# Fitting a nanobody to an archaeal eL8/eL30/eS12/Gadd45 domain

How do you bind a surface that water already suits so well? Our site is a patchwork of helix, strand and loop, rich in charged and polar side chains. Each polar group that a binder covers must give up some water, and the binder has to offer something in exchange.

The target is an archaeal protein containing a ribosomal protein eL8/eL30/eS12/Gadd45 domain, and the binder is a nanobody of 122 residues. Every structure and outcome here is predicted by a model, and none is measured.

Here is the target: MPEASQLAKILKDSMKGGKYLLGAKEVVSGMKGSRVILCTKSLPPRLGARVRSEAQRQEVPVVDLKATSSELARMLGRPFRVSVIALRSLGENELKQLQR

Here is the starting nanobody: QVQLAESGGGLVQAGGSLRLSCAASGRTFTIIEMGWFRQAPGKERDFVAGIQISSGYTYYADSVKGRFTITRDNYKNTLYLQMDSLKPEDTAVYYCKGYASYPGTPRYGFVWGQGTLVTVSS

Modelled complex:
Amino acid sequence: MPEASQLAKILKDSMKGGKYLLGAKEVVSGMKGSRVILCTKSLPPRLGARVRSEAQRQEVPVVDLKATSSELARMLGRPFRVSVIALRSLGENELKQLQR
Amino acid sequence: QVQLAESGGGLVQAGGSLRLSCAASGRTFTIIEMGWFRQAPGKERDFVAGIQISSGYTYYADSVKGRFTITRDNYKNTLYLQMDSLKPEDTAVYYCKGYASYPGTPRYGFVWGQGTLVTVSS
């Protein structure tokens, strides 16, 4: 798992052009075609089960972040908590880095 | 290539138990996530239970929560599905699925086993 500054760079670069989804409901409903799902450690278990079961069905890898939803929101400059992100664009090297 | 082989299926009375096994074999791979799916006659293949290997996080379909338990034996590289309080609705072919990463290559692969039949009679 990359350090916070490197994670922020990967996220910033990958989220350019609007190629992402935020939030458990949006991720579950729109997951098809995503490169990776990023789950914060503060994701409630019931929502986590829904996200992960859908990721199994859609064959999208899931990465568990050390960050809380509040920390992720601050990293992204967002005014509300972010518990789950789907990245629709991500390079293979960056995916490997996230899965370390 | 990683290969998955299921075993443990059979005929059981309602209320009974079965334990399914999924053995992973092959050269040079890391399994990141595994799961069990099932396909009932005339229906689509559907998710049953999953496990994130590094964290040990387990998760279940609502229909099996509290009755089925997914576990893993790291020594034998084997995934298990303990199925208790079985119902006729659990009758299906059960499939093991894995998501594997191969060191030294950008390749990832989802791999399926060939399935094992579970029949629950009333």

Numbering runs sequentially along each chain, with no antibody scheme. Each round alters the current lead, the best design so far, and is judged against it.

## 1. E33→Q

E33→Q yields a binder predicted to grip the target far more firmly than the starting design. In CDR1, the glutamate only grazes target Q56 and V62, whereas the glutamine hydrogen-bonds to the V62 backbone. An amide can donate a hydrogen bond and is cheaper to bury than a carboxylate, which plausibly explains the gain. Among other shifts, binder K97 gains a salt bridge to target E59. This becomes the current lead.

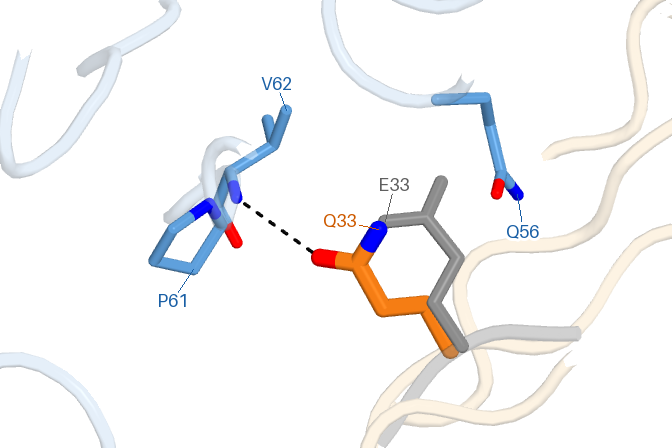
E33→Q, with the old side chain in gray, the new one in orange, and target Q56, P61 and V62 in blue. Throughout, dashed lines are the polar contacts of just the one model drawn; the text follows the consensus of the predictions, so the two can differ.

## 2. S101→E

The predicted affinity with S101→E roughly equals that of the current lead. This CDR3 position trades a hydrogen bond to target K96 for a salt bridge with it. The attraction may only just repay the cost of drawing both charges out of water. We keep serine.

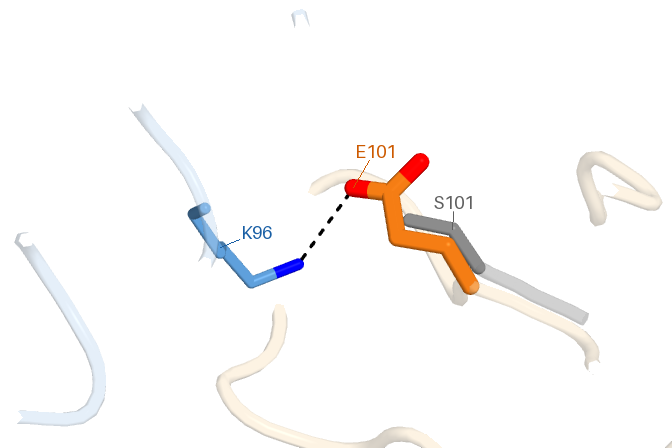
S101→E beside target K96.

## 3. R107→E/F110→R

R107→E/F110→R seems to hurt modelled binding. Binder position 107 holds target K96 through a backbone hydrogen bond, which survives the charge reversal. Further along CDR3, F110 lies against target E59, V60 and P61, while arginine reaches only E59, touching it and bonding to its backbone. That narrower contact is a plausible cause, though the changes are not separated. Neither is kept.

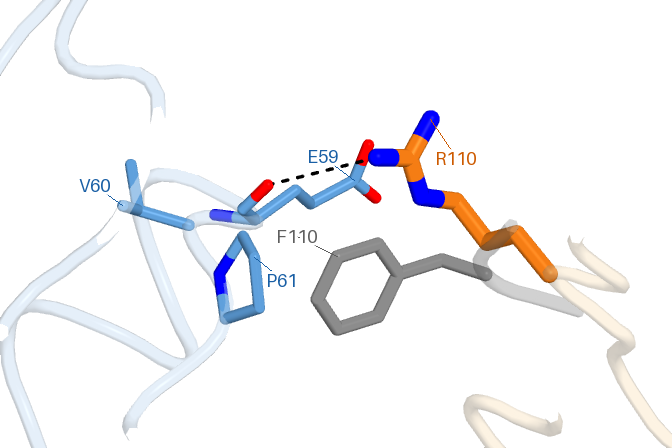
F110→R beside target E59, V60 and P61.

## 4. Q33→W/F110→Y

Q33→W/F110→Y gives a binder expected to hold far less firmly than the current lead. In the lead, Q33 bonds to the backbone of target V62, and F110 covers target E59 through P61. The variant cannot be placed reliably, so we have no new contacts to read, and this round alone cannot assign blame. The lead stands.

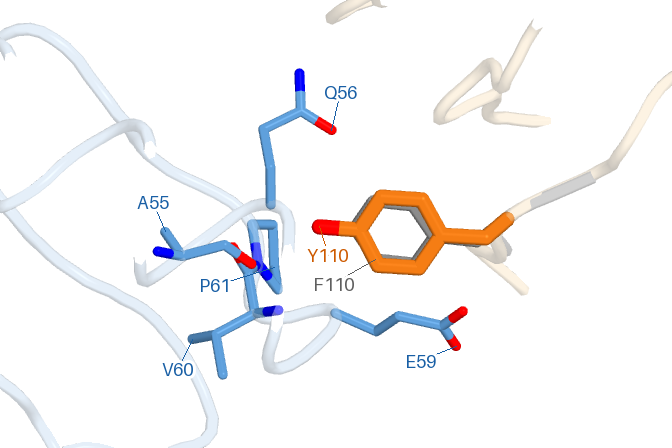
F110→Y, with the variant laid onto the earlier design's pose, near target A55, Q56, E59, V60 and P61.

## 5. Y59→F

The computed affinity with Y59→F trails that of the current lead. Either ring at this CDR2 position rests on the target helix at A49, R52, S53 and Q56, but phenylalanine lacks the hydroxyl that bonds to Q56. The salt bridge from binder D46 to target R57 also goes. Since the packing survives, I infer that the hydroxyl matters. Tyrosine stays.

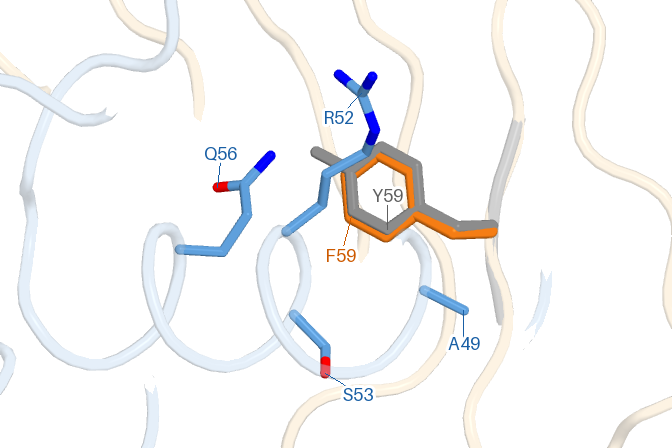
Y59→F beside target A49, R52, S53 and Q56.

## 6. G35→L/Y108→M

G35→L/Y108→M appears to hurt predicted binding badly. In the lead, G35 of CDR1 just brushes target Q56, and Y108 of CDR3 leans on target L95. No trustworthy complex emerges for the variant. Leucine may need room that glycine does not, but either change could be responsible, and both are dropped.

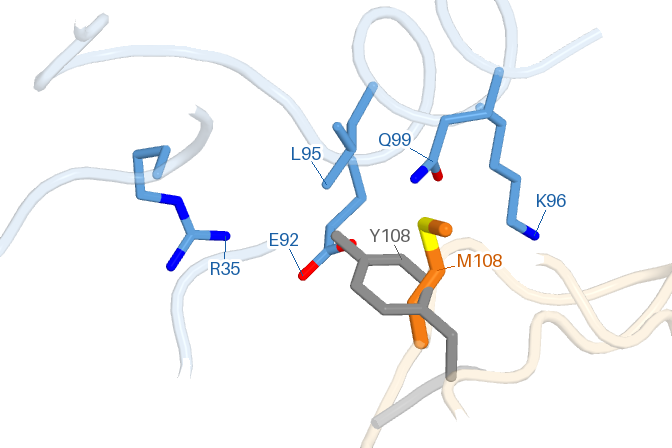
Y108→M with target R35, E92, L95, K96 and Q99.

## 7. S54→W/K97→R

With S54→W/K97→R, the modelled grip is far weaker than the current lead's. Binder S54, in CDR2, hardly reaches target D64. Binder K97, in CDR3, is much busier, bonding to the backbone of target Q56 and pairing with E59. Arginine keeps the charge, but both new side chains are bulkier. Without a dependable pose we cannot tell whether either crowds the site, and we keep neither.

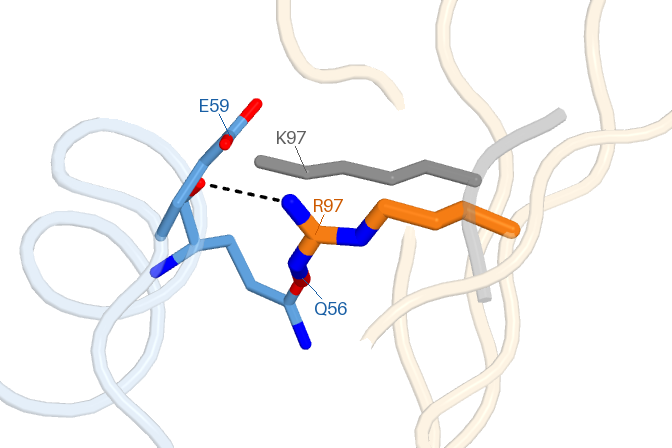
K97→R with target Q56 and E59.

## 8. Y99→D

The affinity predicted for Y99→D falls far below that of the current lead. This CDR3 tyrosine sits against target P61 and Q99 and hydrogen-bonds to the latter, while aspartate merely skims target Q56. Binder K97 also loses its salt bridge to target E59, and binder Y108 leaves target L95. Replacing a broad ring with a short acid probably removes packing and unsettles the loop. We retain tyrosine.

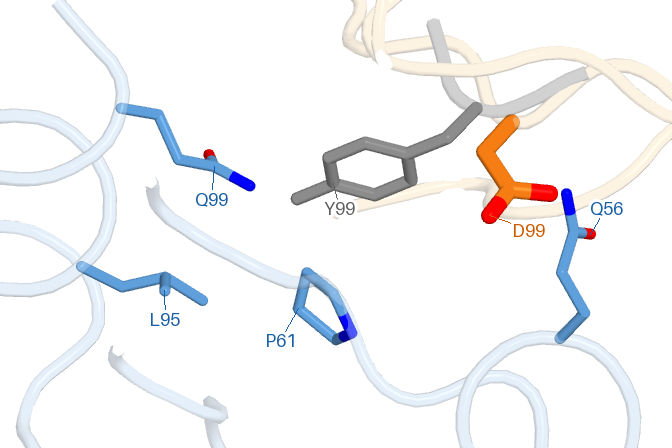
Y99→D with target Q56, P61, L95 and Q99.

## 9. G35→I

G35→I looks very damaging to computed binding. Glycine makes only glancing contact with target Q56, and the isoleucine variant has no credible placement. This time the change stands alone, so we know the position is sensitive. Perhaps a side chain obstructs target Q56 or disturbs the nanobody's own structure. Glycine remains.

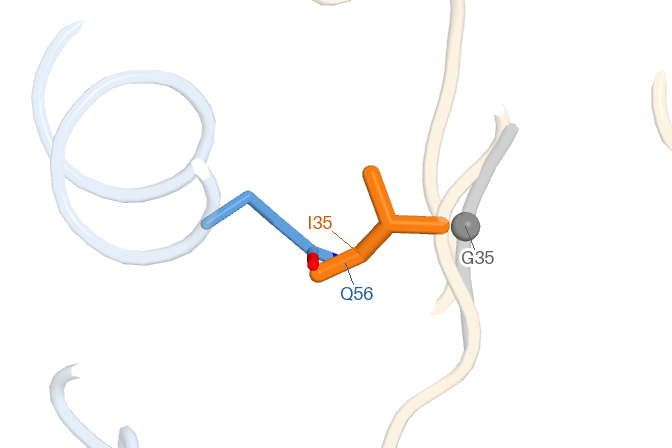
G35→I near target Q56, with the variant laid onto the earlier design's pose.

## 10. K97→S/Y108→N

K97→S/Y108→N yields a binder predicted to grip far less firmly than the current lead. Serine gives up lysine's links to target Q56 and E59 and finds no lasting substitute. Asparagine exchanges tyrosine's contact with target L95 for a hydrogen bond to target Q99, which loses its bond to binder Y99. Both shortened side chains could contribute, and neither goes forward.

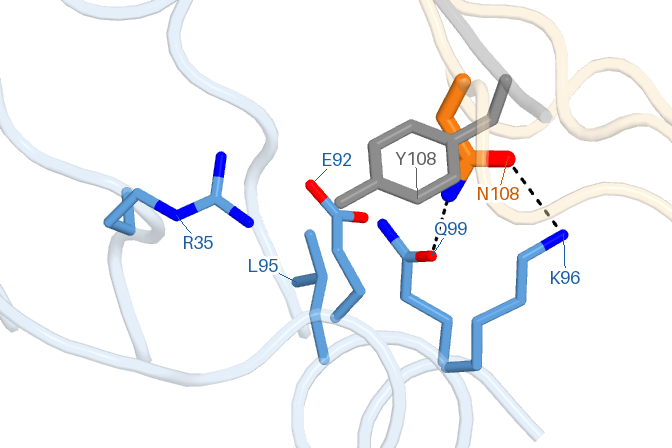
Y108→N with target R35, E92, L95, K96 and Q99.

## 11. F110→I

The modelled affinity with F110→I trails that of the current lead. Isoleucine still touches target E59 but lets go of V60 and P61, and binder K97 loses its salt bridge. New contacts elsewhere, including a bond from binder S54 to target D64, apparently do not compensate. Hydrophobicity alone seems insufficient without a ring's reach. The lead is unchanged.

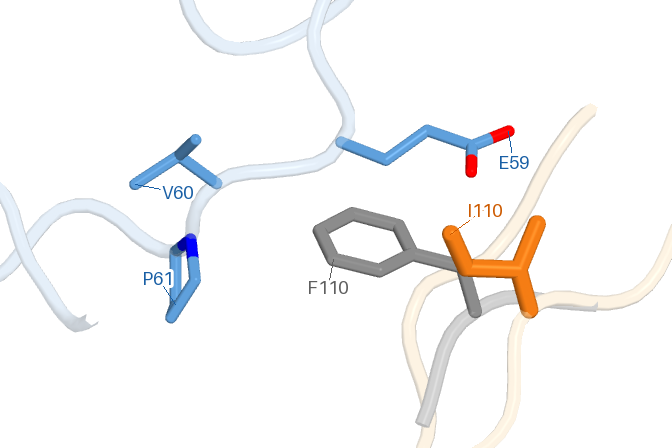
F110→I beside target E59, V60 and P61.

## 12. K97→L

K97→L seems to hurt predicted binding severely. Leucine has no ammonium group to bond with the backbone of target Q56 or pair with target E59. The variant's pose is too uncertain to inspect, but all the replacements tried here fit a need for lysine's particular length, shape and charge. We keep lysine.

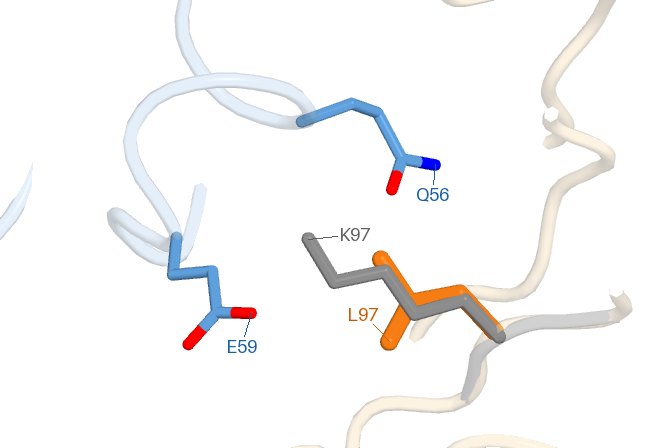
K97→L near target Q56 and E59, with the variant laid onto the earlier design's pose.

## 13. F110→Y

F110→Y gives a binder expected to hold about as firmly as the current lead. Tyrosine stays against target E59 and loses the packing with V60 and P61, but new hydrogen bonds to the E59 and V60 backbones may make up the difference. The loss in round 4 therefore points to Q33→W, alone or in combination. The lead stays as it is.

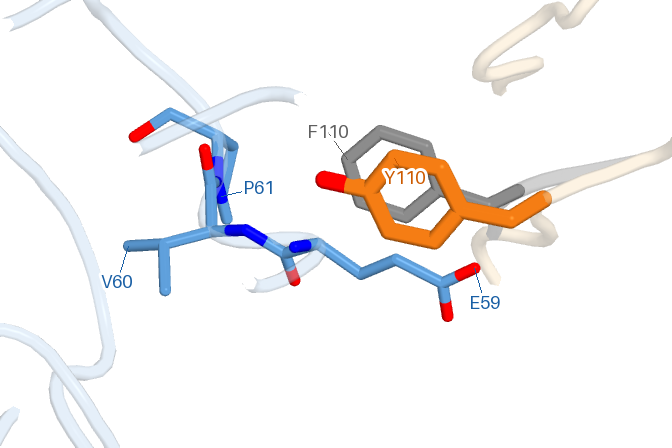
F110→Y beside target E59, V60 and P61.

## 14. I32→Y/F110→W

The predicted affinity with I32→Y/F110→W exceeds that of the current lead. In CDR1, I32 has no lasting target contact, whereas tyrosine reaches target Q99. Tryptophan keeps phenylalanine's coverage of target E59, V60 and P61 and adds a bond to the E59 backbone, as its ring NH allows. Binder Q33 also settles against target P61 and V62, though binder Y99 loses its bond to target Q99. We cannot divide the credit, and both changes enter the new lead.

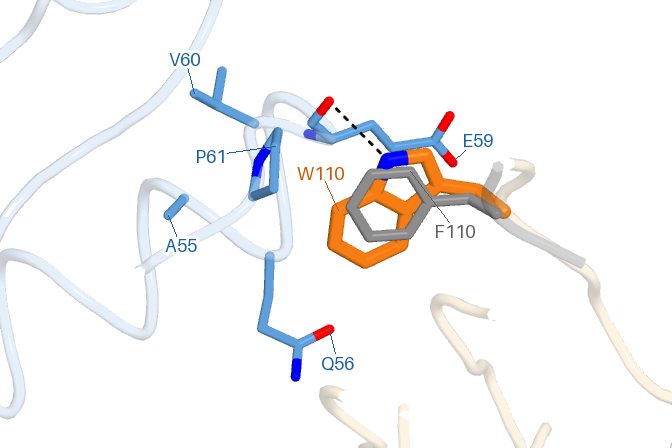
F110→W with target A55, Q56, E59, V60 and P61.

## 15. S54→K

S54→K seems to help modelled binding. In the current lead, this serine has no steady partner. Lysine stretches to target R100, the last residue of the chain, lying against it and bonding to its backbone. Both side chains are positive, so the benefit probably comes from reach and the backbone contact. This design takes over as the lead.

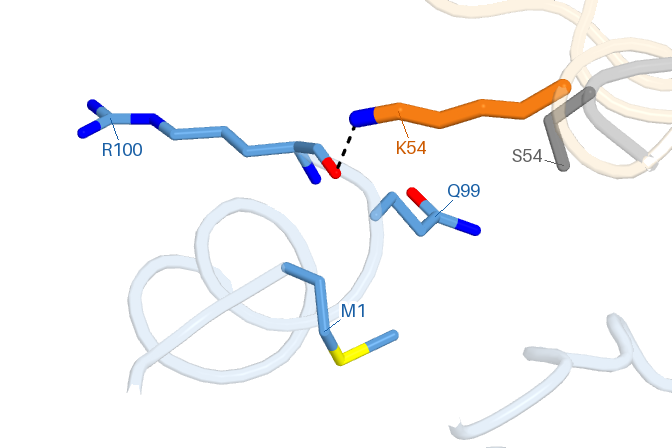
S54→K with target M1, Q99 and R100.

## 16. G35→D

G35→D yields a binder computed to grip far less firmly than the current lead. Where glycine lightly touches target Q56, aspartate leaves us with no reliable complex. An acid thus fares as poorly as a hydrophobic residue, suggesting that the trouble lies in adding a side chain at all. We keep glycine.

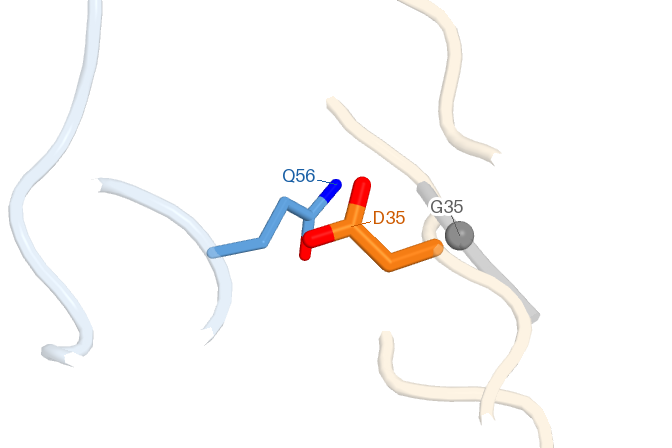
G35→D near target Q56, with the variant laid onto the earlier design's pose.

## 17. T105→I

The expected affinity with T105→I about matches that of the current lead. Threonine, in CDR3, makes a backbone hydrogen bond to target K96, which isoleucine scarcely contacts. Binder Q33 loses some packing, and binder Y108 its bond to target Q99. These losses do not explain the even result. Threonine stays.

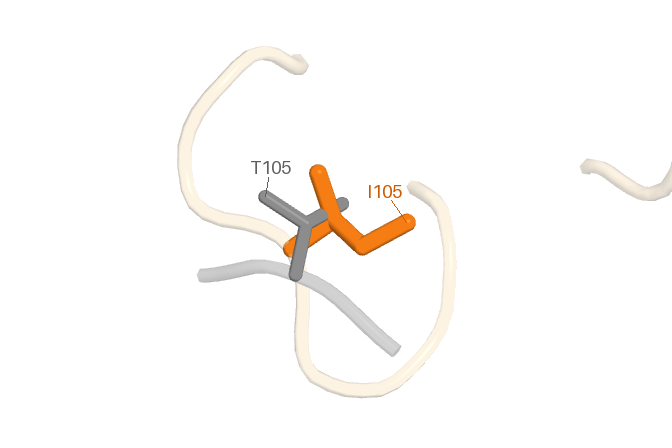
T105→I, with no target residue close enough to be drawn.

## 18. K54→G/Y108→Q

K54→G/Y108→Q seems to matter little for predicted binding. Glycine gives up target R100. Glutamine keeps tyrosine's contact with target L95 and its bond to Q99, but no longer packs against K96 or Q99. Meanwhile, binder Y57 bonds to the backbone of target P45, and binder W112 to target E59. Those gains may offset the losses, so we cannot call either change neutral alone. Neither is adopted.

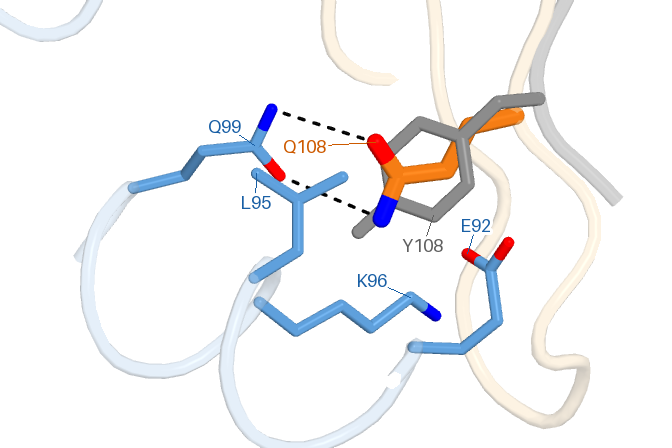
Y108→Q with target E92, L95, K96 and Q99.

## 19. Q52→V

Q52→V gives a binder modelled to grip about as firmly as the current lead. In CDR2, valine preserves glutamine's packing against target V62 and D64 but loses the bond to the V62 backbone. That bond may be worth little more than the bonds to water it replaces. We keep glutamine.

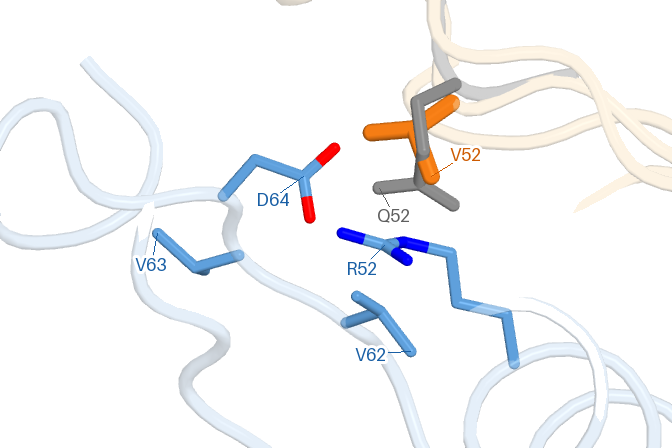
Q52→V with target R52, V62, V63 and D64.

## What this target asks of a binder

The best design overall comes from round 15. It carries I32→Y/E33→Q/S54→K/F110→W and is predicted to bind far better than the start, with a confidently modelled interface.

Here is its sequence: QVQLAESGGGLVQAGGSLRLSCAASGRTFTIYQMGWFRQAPGKERDFVAGIQIKSGYTYYADSVKGRFTITRDNYKNTLYLQMDSLKPEDTAVYYCKGYASYPGTPRYGWVWGQGTLVTVSS

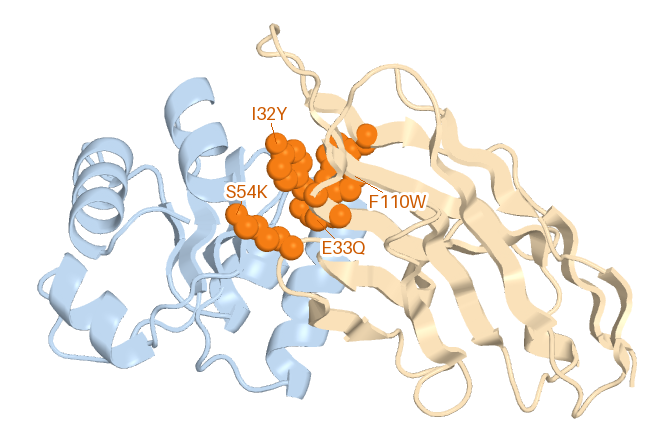
The whole final complex, with the target in pale blue, the binder in pale orange, and side chains that differ from the start as orange spheres.

So what should you take away? The predictions favor an interface centered on target Q56 through V62, where aromatic rings cover the surface and polar groups meet the target's backbone. Binder F37, F47 and Y59 gather around target Q56, with tyrosine preferred over phenylalanine at 59, while binder D46 pairs with target R57.

At the binder's most sensitive positions, the predictions favor a neutral amide at 33 for the backbone of target V62, glycine at 35, lysine at 97 for target Q56 and E59, and tyrosine at 99 against target P61. Binder position 110 does best with an aromatic ring, and tryptophan there improves predicted binding when introduced together with Y32. Lysine at binder position 54 adds a useful reach to target R100, although a design with other contacts can do about as well without it.

The models disfavor adding a side chain at binder position 35, placing an acid at 33 or 99, replacing K97, or removing the ring at 110. Tryptophan at 33 is probably also one to avoid. Binder positions 52, 101 and 105 tolerate the changes tried, a reminder that gaining a salt bridge or losing a hydrogen bond need not move predicted affinity.